Fitting a nanobody to a Ner winged helix-turn-helix domain

The chemical problem at this site is that charged and greasy side chains sit side by side. Its helices and loops present lysine, arginine and carboxylates among leucine, methionine and tyrosine, so a binder has to cover nonpolar surface without stranding a charge. The target is a Ner winged helix-turn-helix DNA-binding domain-containing protein from Alphaproteobacteria, and the binder is a 118-residue nanobody. All structures and outcomes here are computed, and none has been measured in an assay.

Target sequence: MARTADMVPAEIRFRLNSKGLTFADVDRAYGLKDGTARKAARQPHIDGELAIAEMLSCSPRELWPSRFGVGGKRLKPQPVKNYTDPPRLSHRQKQRAA

Starting nanobody: QVKLEESGGGLVQAGGSLRLSCAASGSTSSIKFMGWFRQAPGKEREFVADIWFGDDIIYYADSVKGRFTIYRDNYKNTVYLQMNSLKPEDTAVYYCNAFDNSTRLLYWGQGTQVTVSS

Folding the sequences together gives this model.
């Protein structure tokens, strides 16, 4: 399963839900602060990344290749672009409401 | 409450085989999946294999595909990991876990040592 782009948060949620799991389940199972797994799906957060990947039976690199570099090591520091949220579709829909 | 007990670890020569067992006890009727993880000294814990109850979907880490087999006894709350063609890099403490659907908690065993000598 080689990906060239990070899995988007909606697909991560979908994959969890298809297994009967939620982001809250990931947080609870791994003793994480509420909202940690959901945040990790959107931007770098090492503990949330590990937890999501383990619940999805894969490695974090398989979900977020952009967070890892040559040789498969997690980037330290993470590129600033990894903290930028993707544009919202609802934002564009509101602007066209006429 | 779910309690997990691993067994079957030990010392084995490279190329050899071991079978690990994980017996679940307590309130086990709602277990959603069970699996195996391993941790070598100085390394982060890594996923090895799991089996999802109900649809019996099985996943393996790439590093063990074709060498390890996970399976369960349908009438026992026991999951097995058959490990063949063992390599020194398989040396680790192997942990069993189980996710309980009723509590939504993940339970872990104490671990069993596997040592593969060259």
């Amino acid at each position: 399963m080689a990906r060239t782009a990070d899995m988007v948060p909606a697909e991560i949620r979908f994959r969890l839900n298809s297994k009967g799991l939620t982001f809250a389940d990931v947080d609870r199972a791994y003793g994480l602060k509420d909202g940690t797994a959901r945040k990790a799906a959107r931007q770098p957060h090492i503990d949330g990344e590990l937890a999501i990947a383990e619940m999805l039976s894969c490695s974090p690199r398989e979900l977020w290749p952009s967070r890892f570099g040559v040789g498969g090591k997690r980037l330290k520091p993470q590129p600033v672009k990894n903290y930028t949220d993707p544009p919202r579709l609802s934002h564009r829909q509101k602007q066209r409401a006429a | 409450q779910v309690k997990l007990e691993e067994s079957g670890g030990g010392l084995v020569q490279a190329g050899g085989s071991l079978r690990l067992s994980c017996a679940a006890s307590g309130s086990t009727s709602s277990i959603k999946f069970m699996g195996w993880f391993r941790q070598a000294p100085g390394k982060e814990r890594e996923f090895v294999a799991d089996i999802w109850f109900g649809d019996d979907i099985i996943y393996y880490a790439d590093s063990v595909k074709g060498r390890f087999t996970i399976y369960r006894d349908n009438y026992k709350n026991t999951v097995y990991l058959q490990m063949n063609s063992l390599k020194p890099e398989d040396t680790a403490v192997y942990y069993c876990n189980a996710f309980d659907n009723s509590t939504r908690l993940l339970y872990w065993g104490q671990g069993t040592q596997v040592t593969v000598s060259s």

Numbering runs sequentially along each chain, not by an antibody scheme. Residues belong to the nanobody unless marked as the target's. Each candidate is made from the current lead and compared with it, beginning with the starting design.

The first candidate is Asp50→Ser + Leu106→Phe. Asp50 in CDR2 hydrogen-bonds to target Ser57, and Leu106 in CDR3 rests on target Ala29 and Tyr30. The pair seems to hurt predicted binding badly, and no reliable pose emerges. Losing the carboxylate or crowding in a ring could each be responsible.

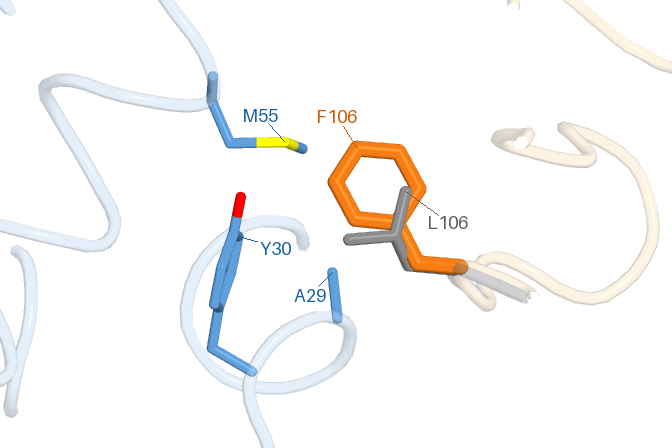
Leu106→Phe overlaid on the earlier pose by target Ala29, Tyr30 and Met55, with the old side chain gray, the new one orange and target residues blue. These views use one predicted model apiece and draw its polar contacts as dashes; some don't hold up in repeat predictions, and the text doesn't count them.

Ile58→Thr changes a CDR2 residue with no steady target contact. The thing to know is that it weakens the predicted interaction. The placement becomes uncertain, which the contacts do not explain.

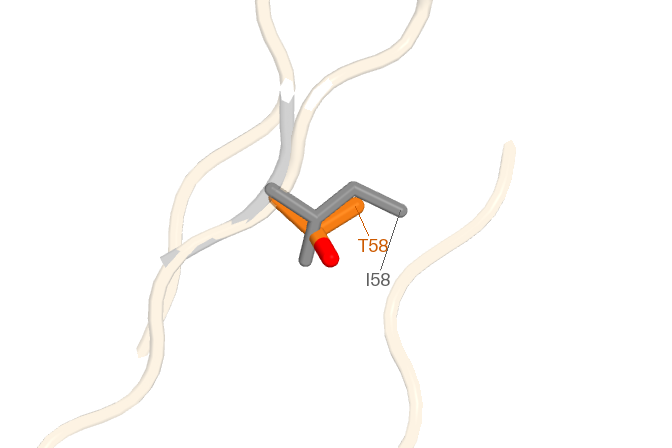
Ile58→Thr overlaid on the earlier pose, with no target residue close enough to draw.

Phe33→Leu replaces a CDR1 ring that only grazes target Met55. The model suggests much lower affinity and cannot settle on a pose. The ring may fill space or support the loop more than its light contact implies.

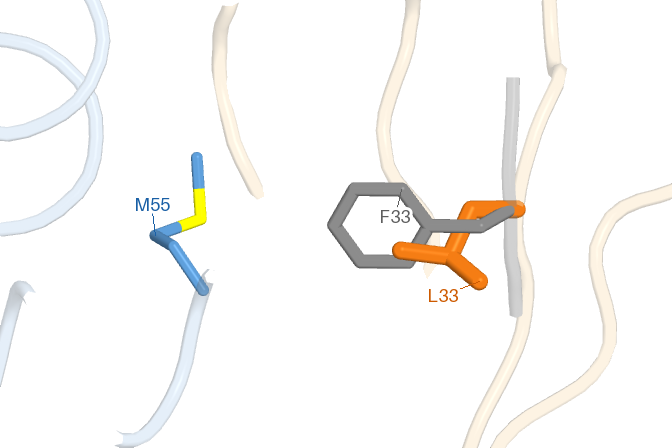
Phe33→Leu overlaid on the earlier pose, beside target Met55.

Tyr59→Arg alters a CDR2 residue that hydrogen-bonds to target Lys19 and lies against both it and target Ser57. This seems very damaging to predicted binding, leaving no dependable pose. A positive charge beside that lysine is a plausible liability.

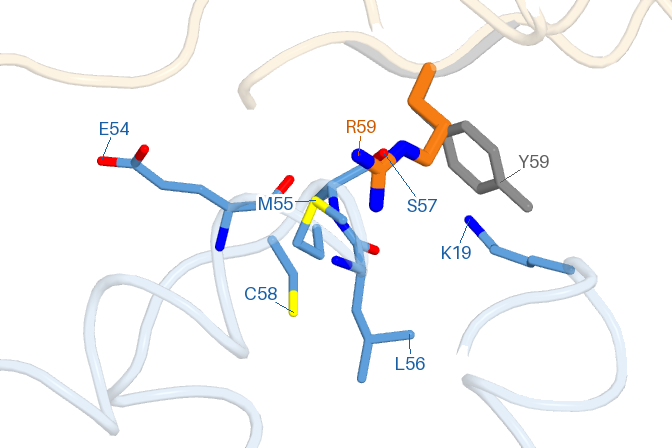
Tyr59→Arg overlaid on the earlier pose, near target Lys19, Glu54 and Ser57.

Lys32→Ile removes a CDR1 hydrogen bond to the backbone of target Lys19. It sharply weakens the modelled interaction, and the docking is unresolved. A short, branched hydrocarbon probably cannot stand in for lysine's reach and polar tip.

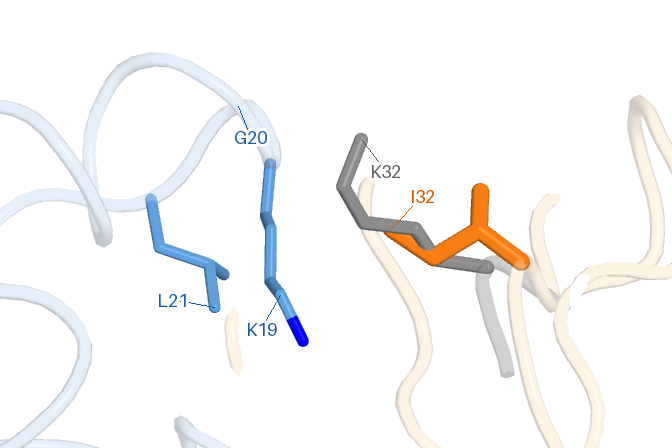
Lys32→Ile overlaid on the earlier pose, near target Lys19, Gly20 and Leu21.

Tyr59→Leu puts an aliphatic group in place of the tyrosine touching target Lys19 and Ser57. The model puts affinity far lower, again without a trustworthy pose. Leucine adds no charge, so the lost hydrogen bond or ring may be what matters in this background.

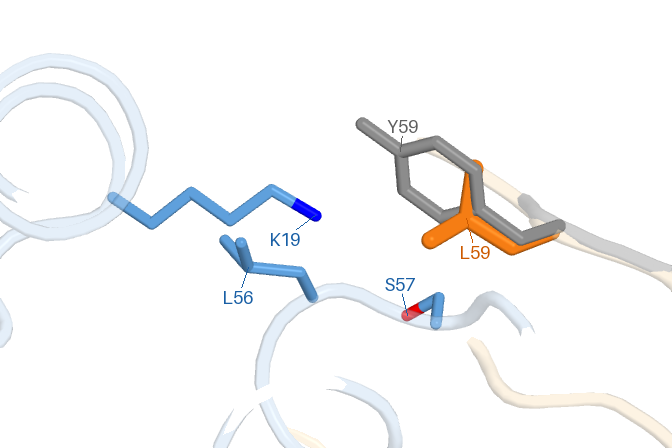
Tyr59→Leu overlaid on the earlier pose, near target Lys19, Leu56 and Ser57.

Met34→Thr + Phe53→Tyr changes a CDR1 and a CDR2 residue, neither in steady contact with the target. The pair seems to help predicted binding and becomes the current lead. Neither new side chain makes steady contact either, so any benefit is presumably indirect and cannot be assigned to one mutation.

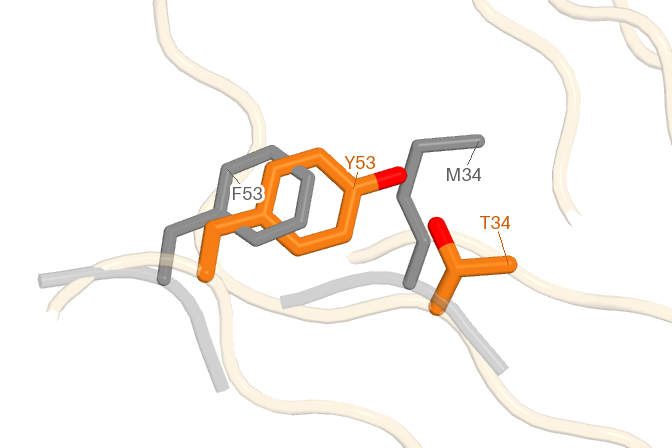
Met34→Thr + Phe53→Tyr, with no target residue close enough to draw.

Lys32→Arg keeps the charge on a residue that now sits against target Gly20. It greatly weakens the predicted interaction, and no clear pose remains. Taken with the isoleucine result, this suggests lysine's slim, flexible shape matters here.

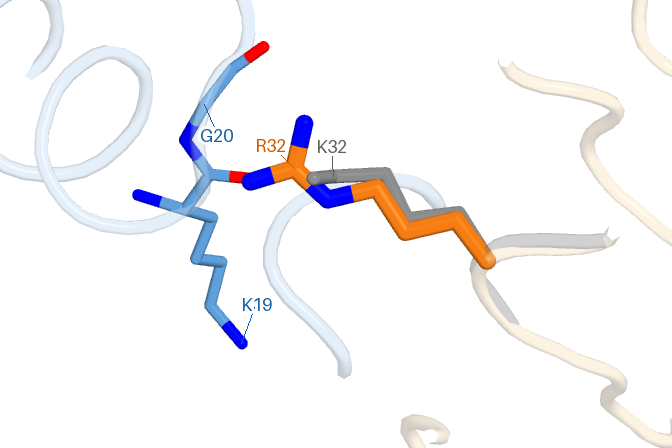
Lys32→Arg overlaid on the earlier pose, near target Lys19 and Gly20.

Asn97→Met + Leu106→Met changes a CDR3 residue that brushes target Tyr30, along with the leucine on target Ala29 and Tyr30. Modelled affinity ends up much lower, with the placement in doubt. Flexible methionines may fit this patch less snugly, though their effects cannot be separated.

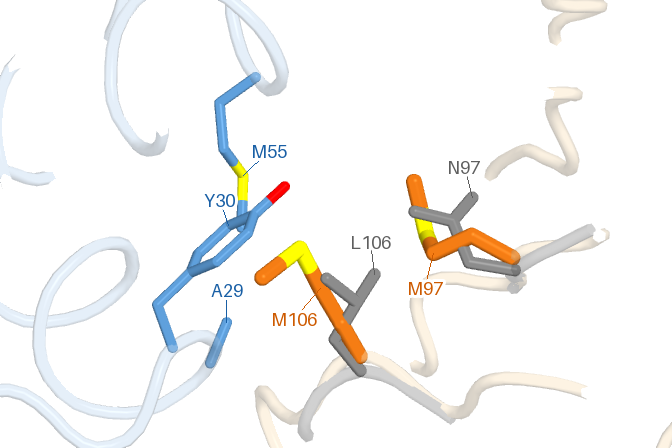
Asn97→Met + Leu106→Met overlaid on the earlier pose, near target Ala29, Tyr30 and Met55.

Tyr59→Ile replaces the tyrosine, which still hydrogen-bonds to target Lys19 and leans on target Ser57. It seems to hurt predicted binding severely, with no reliable pose. As with leucine, the lysine may be losing a partner it needs.

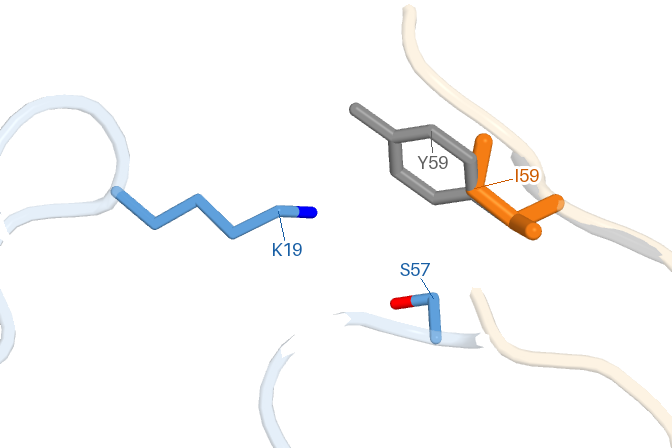
Tyr59→Ile overlaid on the earlier pose, near target Lys19 and Ser57.

Phe99→Gln + Leu106→Arg swaps out CDR3 residues covering target Leu21 and Met55, and target Ala29 and Tyr30, respectively. The predicted interaction becomes far weaker and the pose indeterminate. Both put polar groups against largely nonpolar surface, so either could be costly.

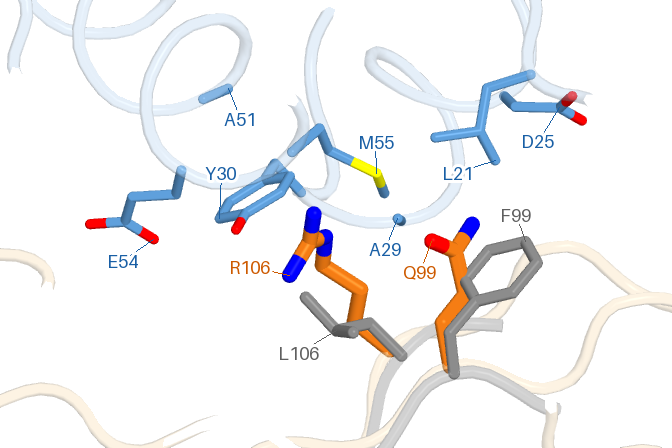
Phe99→Gln + Leu106→Arg overlaid on the earlier pose, near target Leu21, Ala29, Tyr30 and Met55.

Tyr59→Gly deletes the side chain that meets target Lys19 and Ser57. The model suggests a large drop in affinity and offers no firm pose. Glycine can supply neither packing nor a side-chain hydrogen bond, and it may loosen the backbone too.

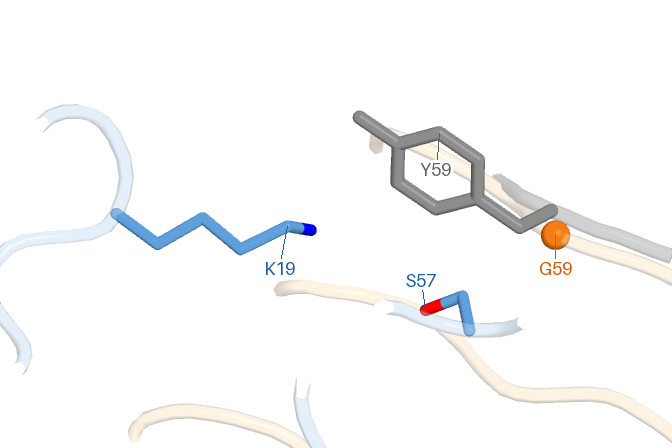
Tyr59→Gly, with target Lys19 and Ser57.

Thr103→Glu adds a negative charge at a CDR3 position that just skims target Arg28. It seems to hurt predicted binding a great deal. No dependable pose shows a salt bridge, and the slight original contact does not explain the loss.

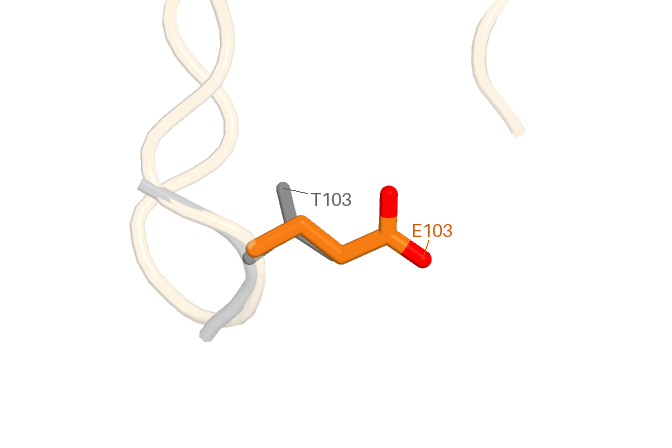
Thr103→Glu, with no target residue close enough to draw.

Leu106→Pro changes only the leucine on target Ala29 and Tyr30. It strongly weakens the computed interaction and leaves the docking uncertain. Proline has less reach and constrains the backbone, so both packing and loop shape may suffer.

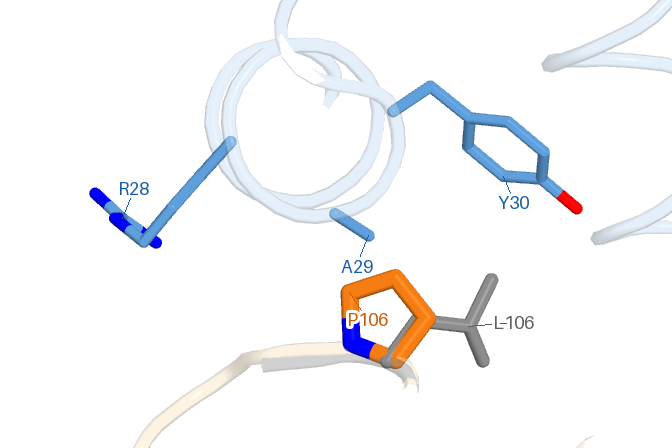
Leu106→Pro overlaid on the earlier pose, near target Arg28, Ala29 and Tyr30.

Phe33→Asn + Arg104→Lys replaces the ring grazing target Met55 and a CDR3 arginine that hydrogen-bonds to the target's Gly20 backbone and forms a salt bridge with its Asp25. The model leaves affinity lower than before. The nanobody adopts a different pose, with Asn33 hydrogen-bonding to target Arg13 and Lys104 hardly reaching target Thr22. Lysine may be unable to span both of arginine's partners, but the lost ring could matter as much.

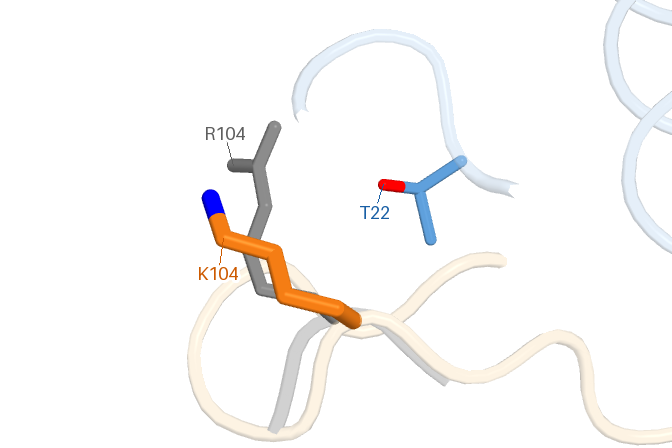
Arg104→Lys near target Thr22, with the old binder overlaid on the new pose.

Leu105→Trp enlarges a CDR3 residue lying against target Arg28. This seems to hurt predicted binding considerably, and no convincing pose appears. Tryptophan can stack on arginine, but here it may simply be too bulky.

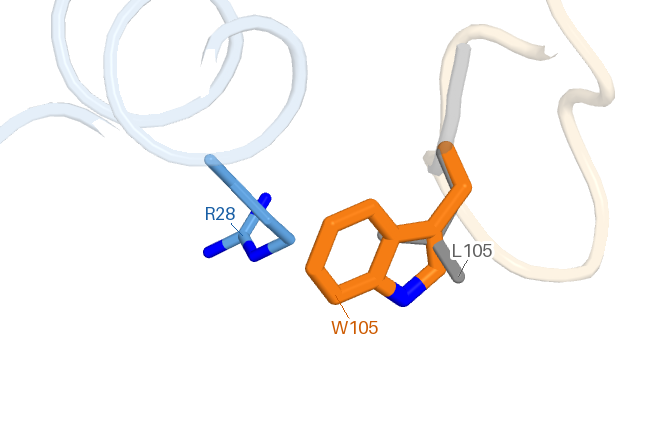
Leu105→Trp overlaid on the earlier pose, beside target Arg28.

Trp52→Ile shrinks a CDR2 residue that presses on target Lys19 and hydrogen-bonds to target Ser57. It strengthens the predicted interaction and joins Thr34 and Tyr53 in the current lead. Ile52 loses the hydrogen bond but still touches target Lys19, while Asp50 gains a salt bridge to that lysine and Phe33 settles against it and target Leu21. Removing the large ring probably lets these neighbours close in.

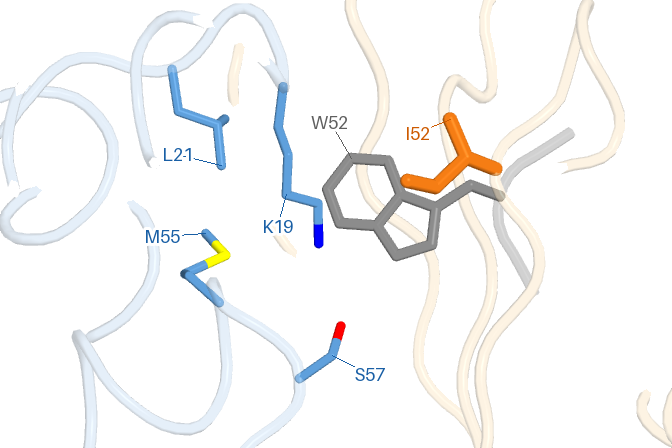
Trp52→Ile, with target Lys19, Leu21, Met55 and Ser57.

Tyr59→Ile comes up again in this new background, where the tyrosine's only contact is packing against target Ser57. The model suggests much higher affinity, and this becomes the current lead. Ile59 keeps that contact, and framework Trp108 now rests on target Tyr30. With Asp50 pairing with target Lys19, the tyrosine hydroxyl is probably dispensable, which would explain why the same mutation fares so differently with Trp52 present.

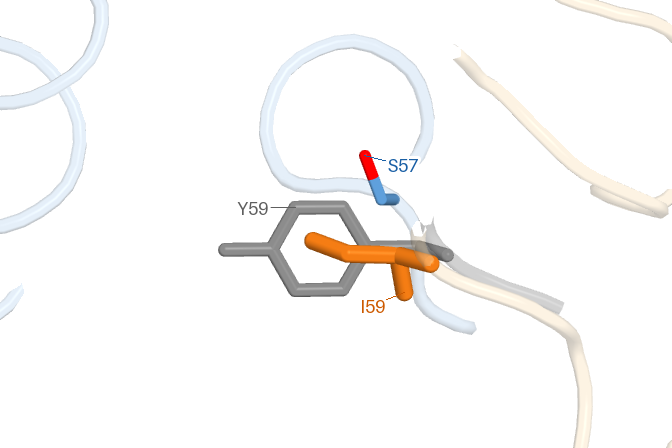
Tyr59→Ile, beside target Ser57.

Ile52→Phe puts a ring at the position touching target Lys19. It seems to hurt predicted binding substantially, so Ile52 stays. Phe52 still meets the lysine, but Arg104 loses its packing against target Arg28. As with tryptophan, aromatic bulk here may keep the rest of the nanobody from seating closely.

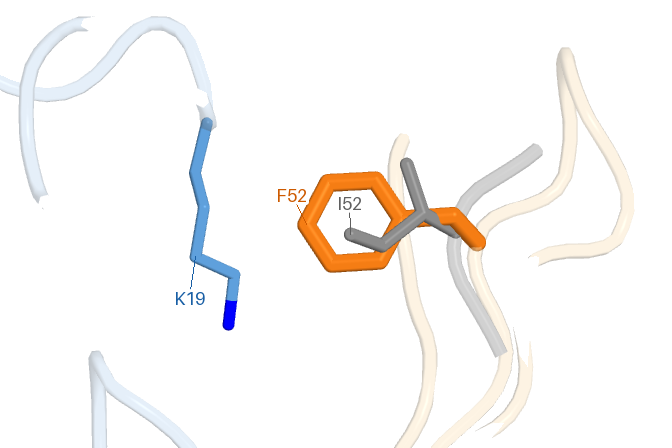
Ile52→Phe, beside target Lys19.

The best design overall carries Met34→Thr + Trp52→Ile + Phe53→Tyr + Tyr59→Ile. It is predicted to bind far better than the start, with a confidently modelled interface.

Final nanobody: QVKLEESGGGLVQAGGSLRLSCAASGSTSSIKFTGWFRQAPGKEREFVADIIYGDDIIIYADSVKGRFTIYRDNYKNTVYLQMNSLKPEDTAVYYCNAFDNSTRLLYWGQGTQVTVSS

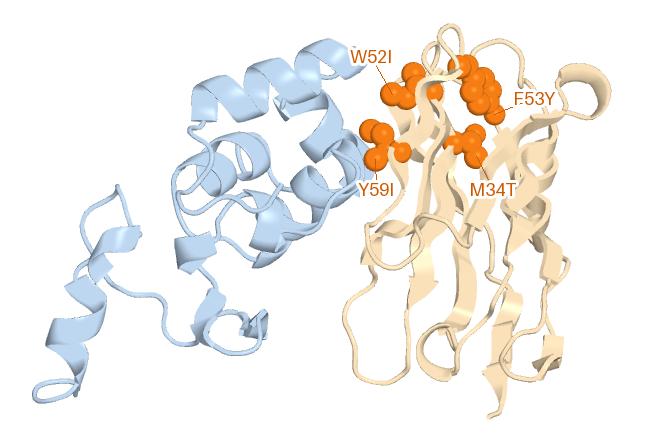
The final complex, with the target pale blue, the nanobody pale orange and side chains that differ from the start as orange spheres.

So what does this target want? Around its Lys19, the predictions favor a carboxylate at position 50, which also hydrogen-bonds to target Ser57, flanked by Phe33 and a compact aliphatic residue at 52. Isoleucine suits position 59 only in the Ile52 background. With Trp52 present, tyrosine beats every replacement tried.

The predictions also favor keeping nonpolar cover, with Phe33 and Phe99 on target Leu21 and Met55, Leu105 on target Arg28, and Leu106 on target Ala29 and Tyr30, the latter shared with Trp108. Arg104 ties target Asp25 to the target's Gly20 backbone, although it sits near the like charge of target Arg28. In the untested framework, Phe37 and Arg45 engage target Glu54, Phe47 covers target Ser57, and Asp62 remains close to the like charge of target Glu62.

The changes the predictions disfavor are rings at 52, tryptophan at 105, glutamate at 103, proline at 106 and polar swaps across the nonpolar CDR3 contacts. Lys32 and Ile58 are also best left alone on this evidence, even though neither is among the final contacts.